# Minibinder variants against GldH

The target is gliding motility lipoprotein GldH from a Bacteroidota bacterium.

Target sequence: MKNLFLRTILIIVLLMGCNSDNIIHSYYSFPEQNWKRFDNPIIEIDINKPGIFYDMWIELDYDVSKTLDEFLITVIMSTPSGEIRSRNLTLDMATGDGKIRIILRKDFAFSEKGPCTFEIENRSQNIETKGLKRIGIVLEKSK

Starting binder: QMTLEQLLIKLQDVMLDYRLAMRILERRRRKEEEDDDDEDDDDDDDDWRRFRFGPGDEEKFRQRFERVLREYLESQ

Modelled complex:
Amino acid sequence: MKNLFLRTILIIVLLMGCNSDNIIHSYYSFPEQNWKRFDNPIIEIDINKPGIFYDMWIELDYDVSKTLDEFLITVIMSTPSGEIRSRNLTLDMATGDGKIRIILRKDFAFSEKGPCTFEIENRSQNIETKGLKRIGIVLEKSK
Amino acid sequence: QMTLEQLLIKLQDVMLDYRLAMRILERRRRKEEEDDDDEDDDDDDDDWRRFRFGPGDEEKFRQRFERVLREYLESQ
Repeated sequence: MKNLFLRTILIIVLLMGCNSDNIIHSYYSFPEQNWKRFDNPIIEIDINKPGIFYDMWIELDYDVSKTLDEFLITVIMSTPSGEIRSRNLTLDMATGDGKIRIILRKDFAFSEKGPCTFEIENRSQNIETKGLKRIGIVLEKSK
Repeated sequence: QMTLEQLLIKLQDVMLDYRLAMRILERRRRKEEEDDDDEDDDDDDDDWRRFRFGPGDEEKFRQRFERVLREYLESQ
């Protein structure tokens, strides 16, 4: 009996599962829960089809036991054709529930298929910020 | 009373702004070569906009960088 045939079937089943058309996300985990200012996270999201409208979010998970001052970040999106968009956002951890979810753009449609990158710059007044678990980009279909 | 850490933070901010400006200028130069008409999706509702970078701004970044260094040296 063919072990390669069974292995190929298992790979195909795995590739067909766990695909959500409504939500696309990708996260960067901070080593040792520490965002070193000179280390800019780069998050890649592969757009499969142009013209789908998304609400785009930034998500930050953080340690609620830490007192974290708010600070500015700059988010820079680059498309495969080289279109660049940026936005400054304030991360405010005062709510205390361990997660920030901030709108980046409502009702945004990508004009092309392919890898889009989101680079996140730390604009705080500190060389490093401890107590940050991960930061991510979340795309949710608008309609 | 600028510390070394404060100097590095300020210099990084200048360099990050400069890098973004240079990426936008390179995109514009490439767009002109391709005869690409790609300005119809910028404007509708918020600050998720294409960054604008005018003539002479490159020299302004060099001047910002030098000013930060001078402030540090004078604060010592």

All structures and binding outcomes here are computed predictions, and none comes from an assay.

## The binder loop and helix position 23

The first variant is D42Y/D46H/R50Q, in the binder's loop. In the parent (the best design so far, here the starting binder), D46 forms a salt bridge with target R105, R50 pairs with target E83 near R85, and D42 has no steady partner. Predicted binding is flat vs. the parent, which is kept. Both salt bridges go, and Y42 only grazes target R85. These pairs may be worth little, or relief of the repulsion between binder R50 and target R85 may offset their loss.

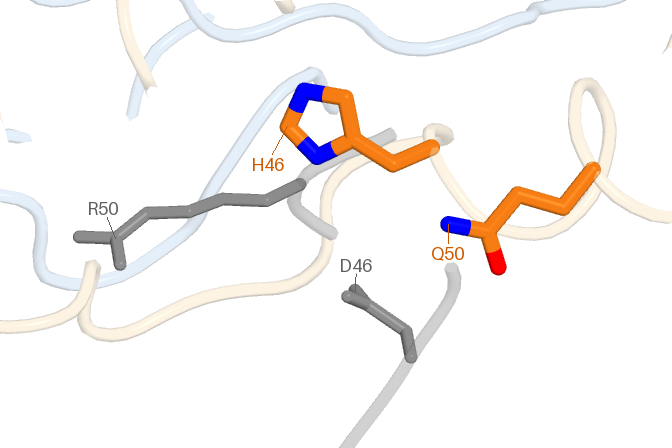
R50Q and D46H, with the old binder laid onto the new pose, old side chains gray and new ones orange; target residues, blue in other close-ups, are too distant to be drawn. Here and below, any dashes link polar atoms that lie close in one sampled model; the text goes by what most predictions agree on, which may be fewer bonds.

F51V shrinks a loop residue that has no lasting target contact. With this variant, binding is expected to stay level with the parent, so it is not adopted. V51 rests against target S86, while binder D47 loses its salt bridge to target R87, possibly an even trade.

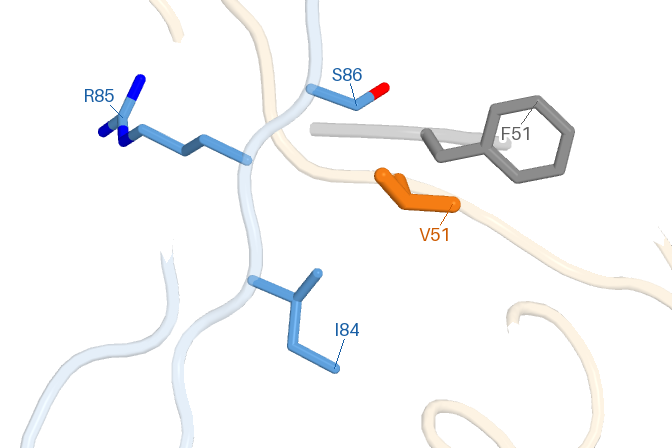
F51V with target I84, R85 and S86.

E5N/R23V/D41E changes two residues of helix 1 and one of the loop. E5 lies against target I127, R23 hydrogen-bonds to target S78 and pairs with E119, and binder D41 is unengaged. The predicted binding call is weakened relative to the parent. N5 still touches target I127 and E41 stays free, but V23 trades both polar links for contact with target I84. That trade is the likeliest cost.

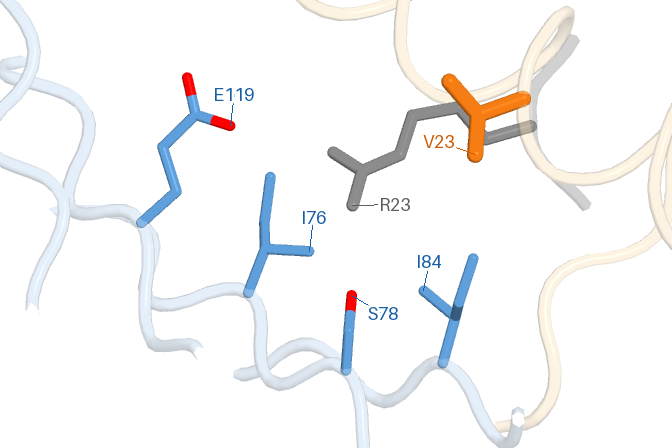
R23V with target I76, S78, I84 and E119.

D46S/D47N/R49V/R50M removes four loop charges. D46, D47 and R50 pair with target R105, R87 and E83 respectively, and R49 brushes target R85 and S86. Predicted binding is flat vs. the parent, which stays. All three salt bridges vanish, though N47 remains against target R87 and V49 gains a backbone-to-backbone hydrogen bond with target S86. The new bond may compensate, or these charges may contribute little.

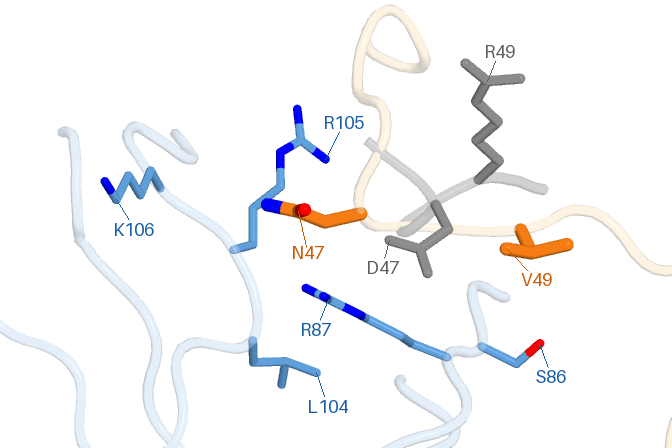
D47N and R49V with target S86, R87, L104, R105 and K106.

## Helix 1 against target R37, R123 and I76

In Q12K/L20K/D38Q/D45E, the old Q12 hydrogen-bonds to the side chain and backbone of target R37 and touches F38. Binder L20 sits on target I76, while D38 and D45 have no steady partners. Binding is expected to decrease sharply relative to the parent. The complex cannot be modelled reliably, so the new contacts are unknown. Plausibly K12 is repelled by target R37 and K20 spoils a hydrophobic contact, but neither is tested alone.

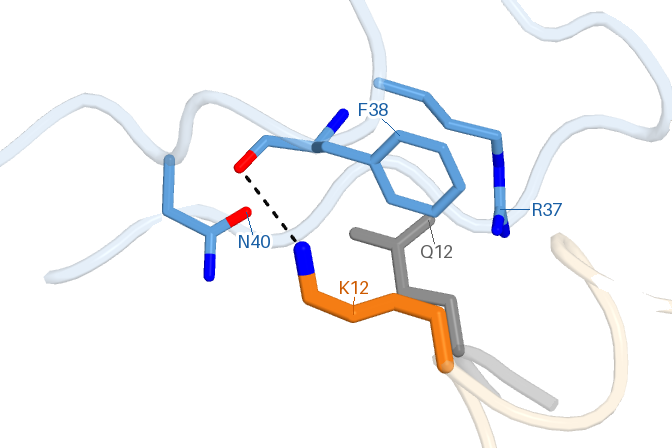
Q12K with target R37, F38 and N40.

D13S replaces an aspartate that forms salt bridges with both target R37 and R123. The prediction is weakened binding relative to the parent. S13 manages only a hydrogen bond to target R37. This single mutation isolates the position, and suggests that a neutral hydroxyl cannot stand in for a negative charge between two arginines.

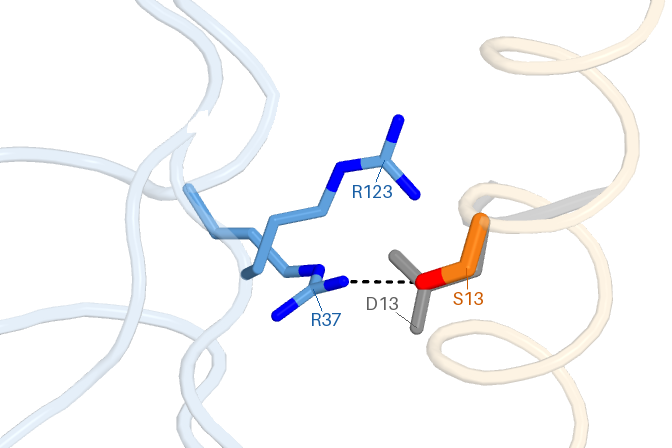
D13S with target R37 and R123.

## Near target G82 and R105

R27A/R30Q/K31R lies farther along helix 1. R27 rests on target G82 and hydrogen-bonds to its backbone, R30 skims target S81, and K31 makes no steady contact. Predicted binding is up vs. the parent, and this variant becomes the new parent. R31 takes over the contact with target G82, A27 lightly touches target G82 and I84, and Q30 is free. Binder R50 also no longer sits near the like charge of target R85. Reduced repulsion or a better-placed arginine could explain the gain, but the mutations cannot be separated.

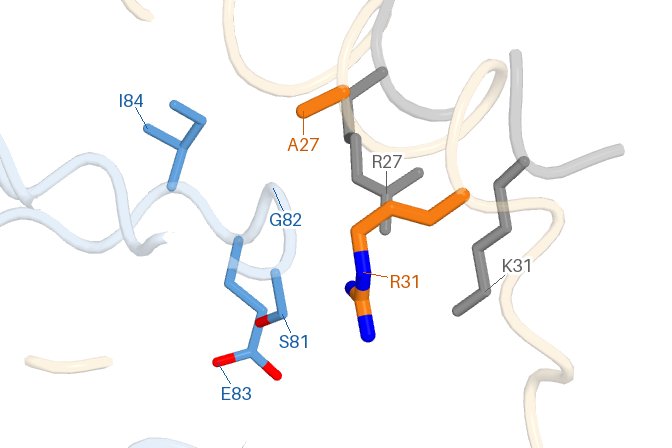
R27A and K31R with target S81, G82, E83 and I84.

D46G removes a side chain that, in this parent, only grazes target R87, L104 and R105. Binding is expected to stay level, and the parent is retained. G46 has no steady contact, which fits an aspartate that was adding little.

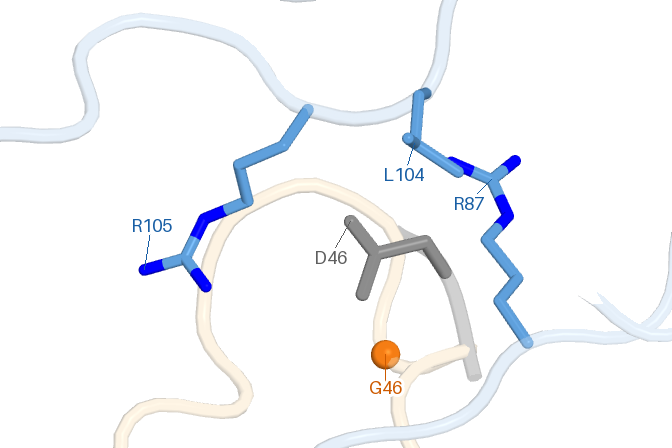
D46G with target R87, L104 and R105.

## The helix face around position 12, and loop positions 47 to 51

E5I/Q12I/L16K/R23W alters four contacts of helix 1: E5 with target I127, Q12 with target R37 and F38, L16 with target E121 and R123, and R23 with target S78 and E119. The computed binding call is weakened relative to the parent. I5 keeps its contact, but I12 cannot repeat the hydrogen bonds to target R37, and K16 brings a positive charge near that arginine. W23 covers target I76, S78 and I84 without a salt bridge, and binder D13 loses its pairing with target R123. The added packing apparently does not repay the lost polar interactions.

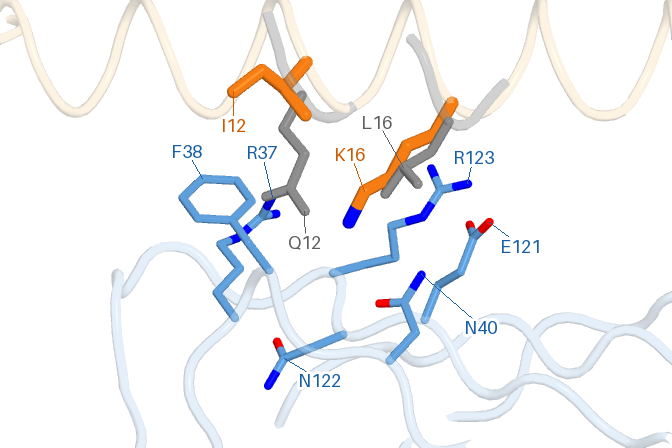
L16K and Q12I with target R37, F38, E121 and R123 among the residues drawn.

I9H/Q12L/L20F/R31A comes next. I9 nestles against target R37, Q125, N126 and I127, while binder Q12, L20 and R31 meet target R37, I76 and G82 respectively. Predicted binding is far down vs. the parent. No dependable arrangement of the complex emerges, so contacts cannot explain the drop. Rings at 9 and 20 may fit poorly where aliphatic side chains sat, and the L12 side chain cannot hydrogen-bond.

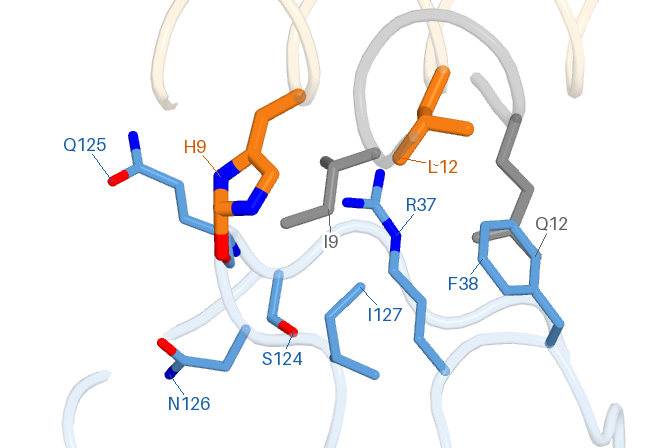
I9H and Q12L with target R37, F38 and S124 to I127.

R49Y swaps a loop arginine that has only glancing contact with target S86. Binding is expected to stay level with the parent, and the mutation is not carried forward. Y49 touches the same serine just as lightly, suggesting that this side chain matters little.

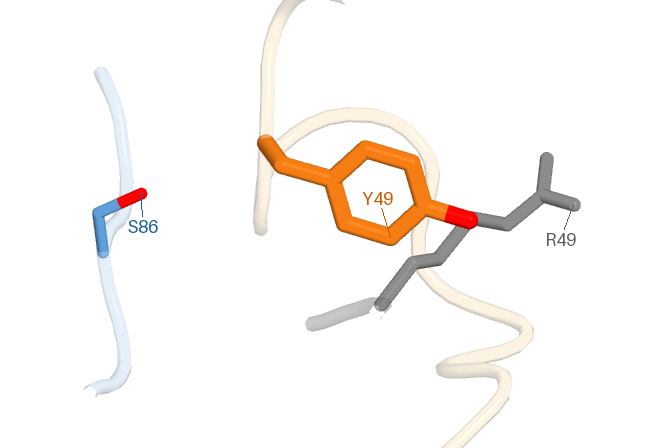
R49Y with target S86, the old binder laid onto the new pose.

In Q12H/I24A/Q30A/F51T, the old Q12 hydrogen-bonds to target R37, I24 leans on target I84, and Q30 and F51 are unengaged. The predicted call is improved binding, making this variant the parent. H12 keeps one hydrogen bond to target R37 and still lies against R37 and F38. A24 and T51 touch the target only lightly, and A30 stays free. Binder W48 gains a backbone hydrogen bond to target R85, and binder R50 pairs with target E83, though again near R85. Histidine seems to preserve glutamine's role, but no single mutation can be credited.

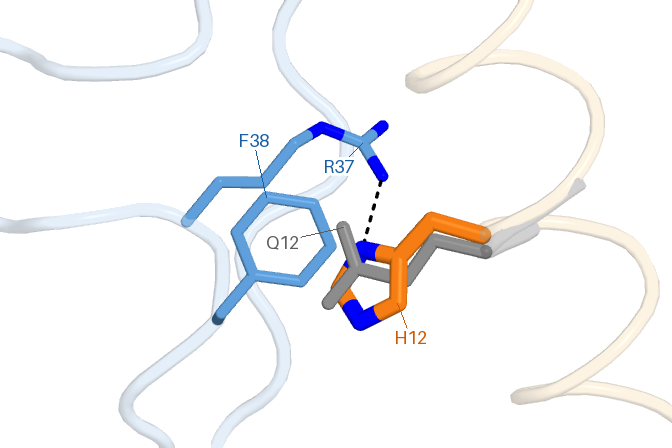
Q12H with target R37 and F38.

H12A/R19E/D47H replaces the histidine bonded to target R37, an arginine paired with target E119 and E121, and an aspartate paired with target R87. Predicted binding is down vs. the parent. A12 touches only target F38, E19 finds no partner, and H47 meets target R87 without a salt bridge. Likely causes are the lost hydrogen bond at 12 and the charge reversal at 19, beside two target glutamates.

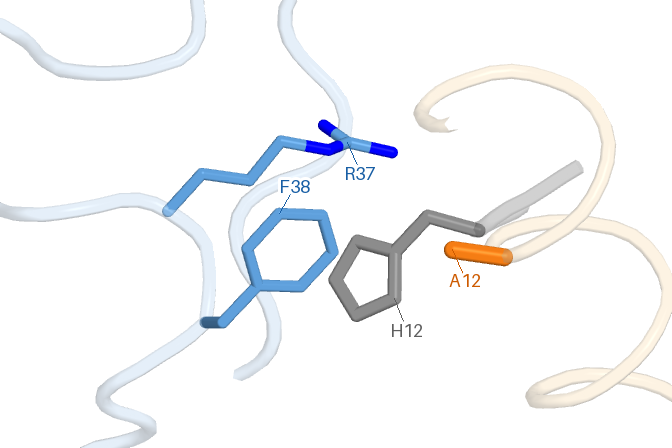
H12A with target R37 and F38.

## Loop aspartates beside target R87 and R105

D47G removes the side chain that lies along target R87 and forms a salt bridge with it. Binding is expected to increase relative to the parent, so D47G is carried forward. G47 only brushes target S86 and R87. Elsewhere, binder A27 settles on target I84 and binder R31 engages target G82 and E83, while binder R50 gives up its salt bridge and W48 loses some contacts. Glycine's flexibility may let the helix seat better. The result also makes the lost salt bridge at 47 an unlikely cause of the previous variant's decline.

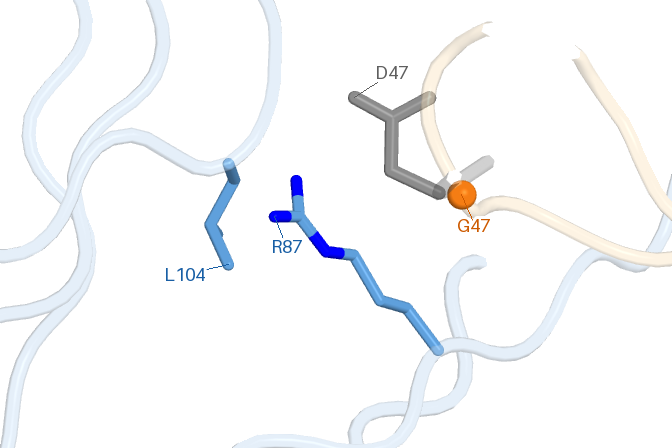
D47G with target R87 and L104.

D44N neutralizes an aspartate paired with target R105. The predicted binding call is unchanged, and the parent stands. N44 has no lasting contact, so this salt bridge seems dispensable, as solvent-exposed pairs on flexible loops often are.

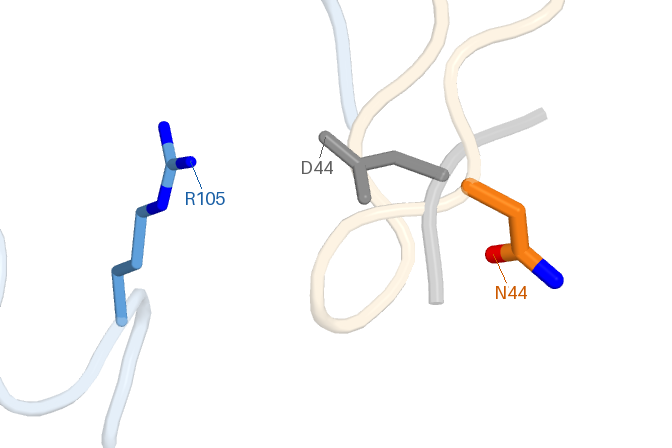
D44N with target R105.

## The middle of helix 1 and loop position 46

In D13M/L16V/R19F/A27Y, the old D13 bridges target R37 and R123, L16 lies across target E121 and R123, R19 pairs with target E119, and A27 touches target I84. Predicted binding is far down vs. the parent. M13 merely rests on target R123, V16 reaches only target E121, F19 is unengaged, and Y27 lies over target S81 to E83. Binder I9 and H12 also lose contacts. Removing the helix's salt bridges probably does much of the damage, in line with D13S.

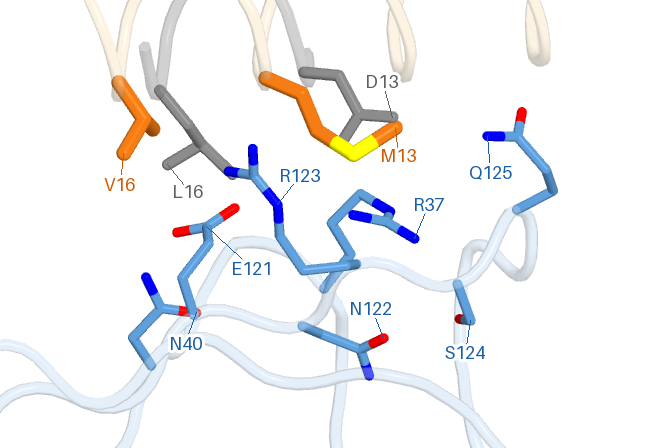
D13M and L16V with target R37, N40 and E121 to Q125.

M15W/R23I/D46G/R62L includes two residues without steady target contacts, M15 and, in helix 2, R62. R23 pairs with target E119, while D46 now pairs with target R105 and makes a backbone hydrogen bond to target R87. Binding is expected to decrease relative to the parent. W15 and L62 stay free, and G46 keeps only the backbone bond. I23 touches target I84 instead of E119, and binder R31 loses its salt bridge to target E83. Since D46G was neutral in an earlier parent, R23I is the main suspect.

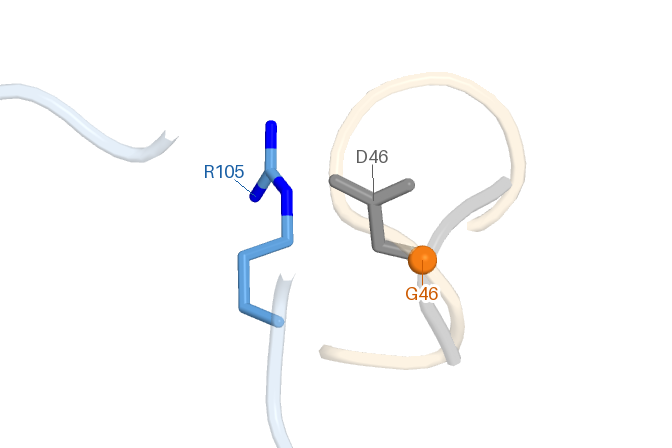
D46G with target R105.

R23I/D46G/R50L again replaces the partners of target E119 and R105, along with R50, which sits against the like-charged target R85. The computed call is weakened binding relative to the parent. L50 keeps that contact without the repulsion, and binder I23, G46 and R31 behave as in the previous variant. The repeat points to the two shared mutations, and the earlier variants containing R23V and R23W suggest position 23.

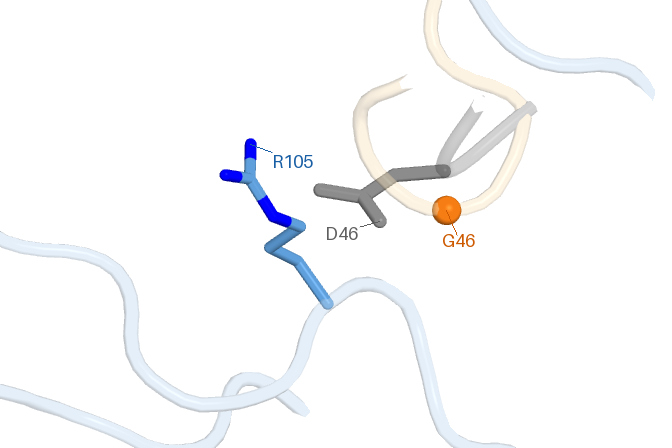
D46G in this variant, with target R105.

D46Y changes only the aspartate that pairs with target R105 and bonds through the backbone to target R87. Predicted binding is flat vs. the parent, which is kept. Y46 retains the backbone bond and spreads over target I103 to K106. The position appears tolerant, which further implicates R23I in the two preceding variants.

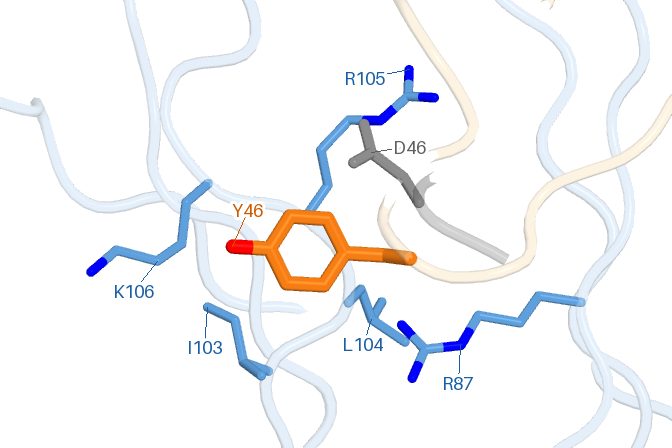
D46Y with target R87, I103, L104, R105 and K106.

## The whole interface

The best design overall is the one produced by D47G. It carries Q12H/I24A/R27A/R30A/K31R/D47G/F51T relative to the start, has a confidently modelled interface, and is predicted to bind far better than the starting binder.

Final binder: QMTLEQLLIKLHDVMLDYRLAMRALEARRAREEEDDDDEDDDDDDDGWRRTRFGPGDEEKFRQRFERVLREYLESQ

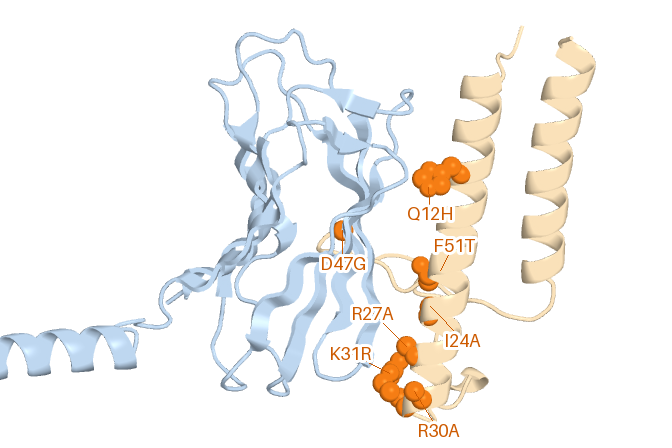
The whole final complex, with the target pale blue, the binder pale orange, and side chains that differ from the start as orange spheres.

The predictions favor a helix whose charges complement the target's. Binder D13 and D17 face the target arginines, D13 reaching both R37 and R123, while binder R19 and R23 face target E119. The case for an acid at 13 is the most direct. Every variant that replaces R19 or R23 also fares worse, though always alongside other mutations. Position 12 appears to want a hydrogen-bonding partner for target R37, such as histidine or glutamine. Aliphatic I9, L16 and L20 supply the packing, and alanines at 24 and 27 with arginine at 31 appear to suit target G82 to I84.

In the binder's loop, W48 makes broad contact with target V75, M77, R85 to R87, L104 and R105, although it, like D17, is never mutated. Glycine is favored over aspartate at 47, and the charges at 44, 46, 49 and 50 appear optional. The predictions argue against placing lysine near target R37, disturbing the aliphatic contacts, or exchanging the helix's salt bridges for hydrophobic packing.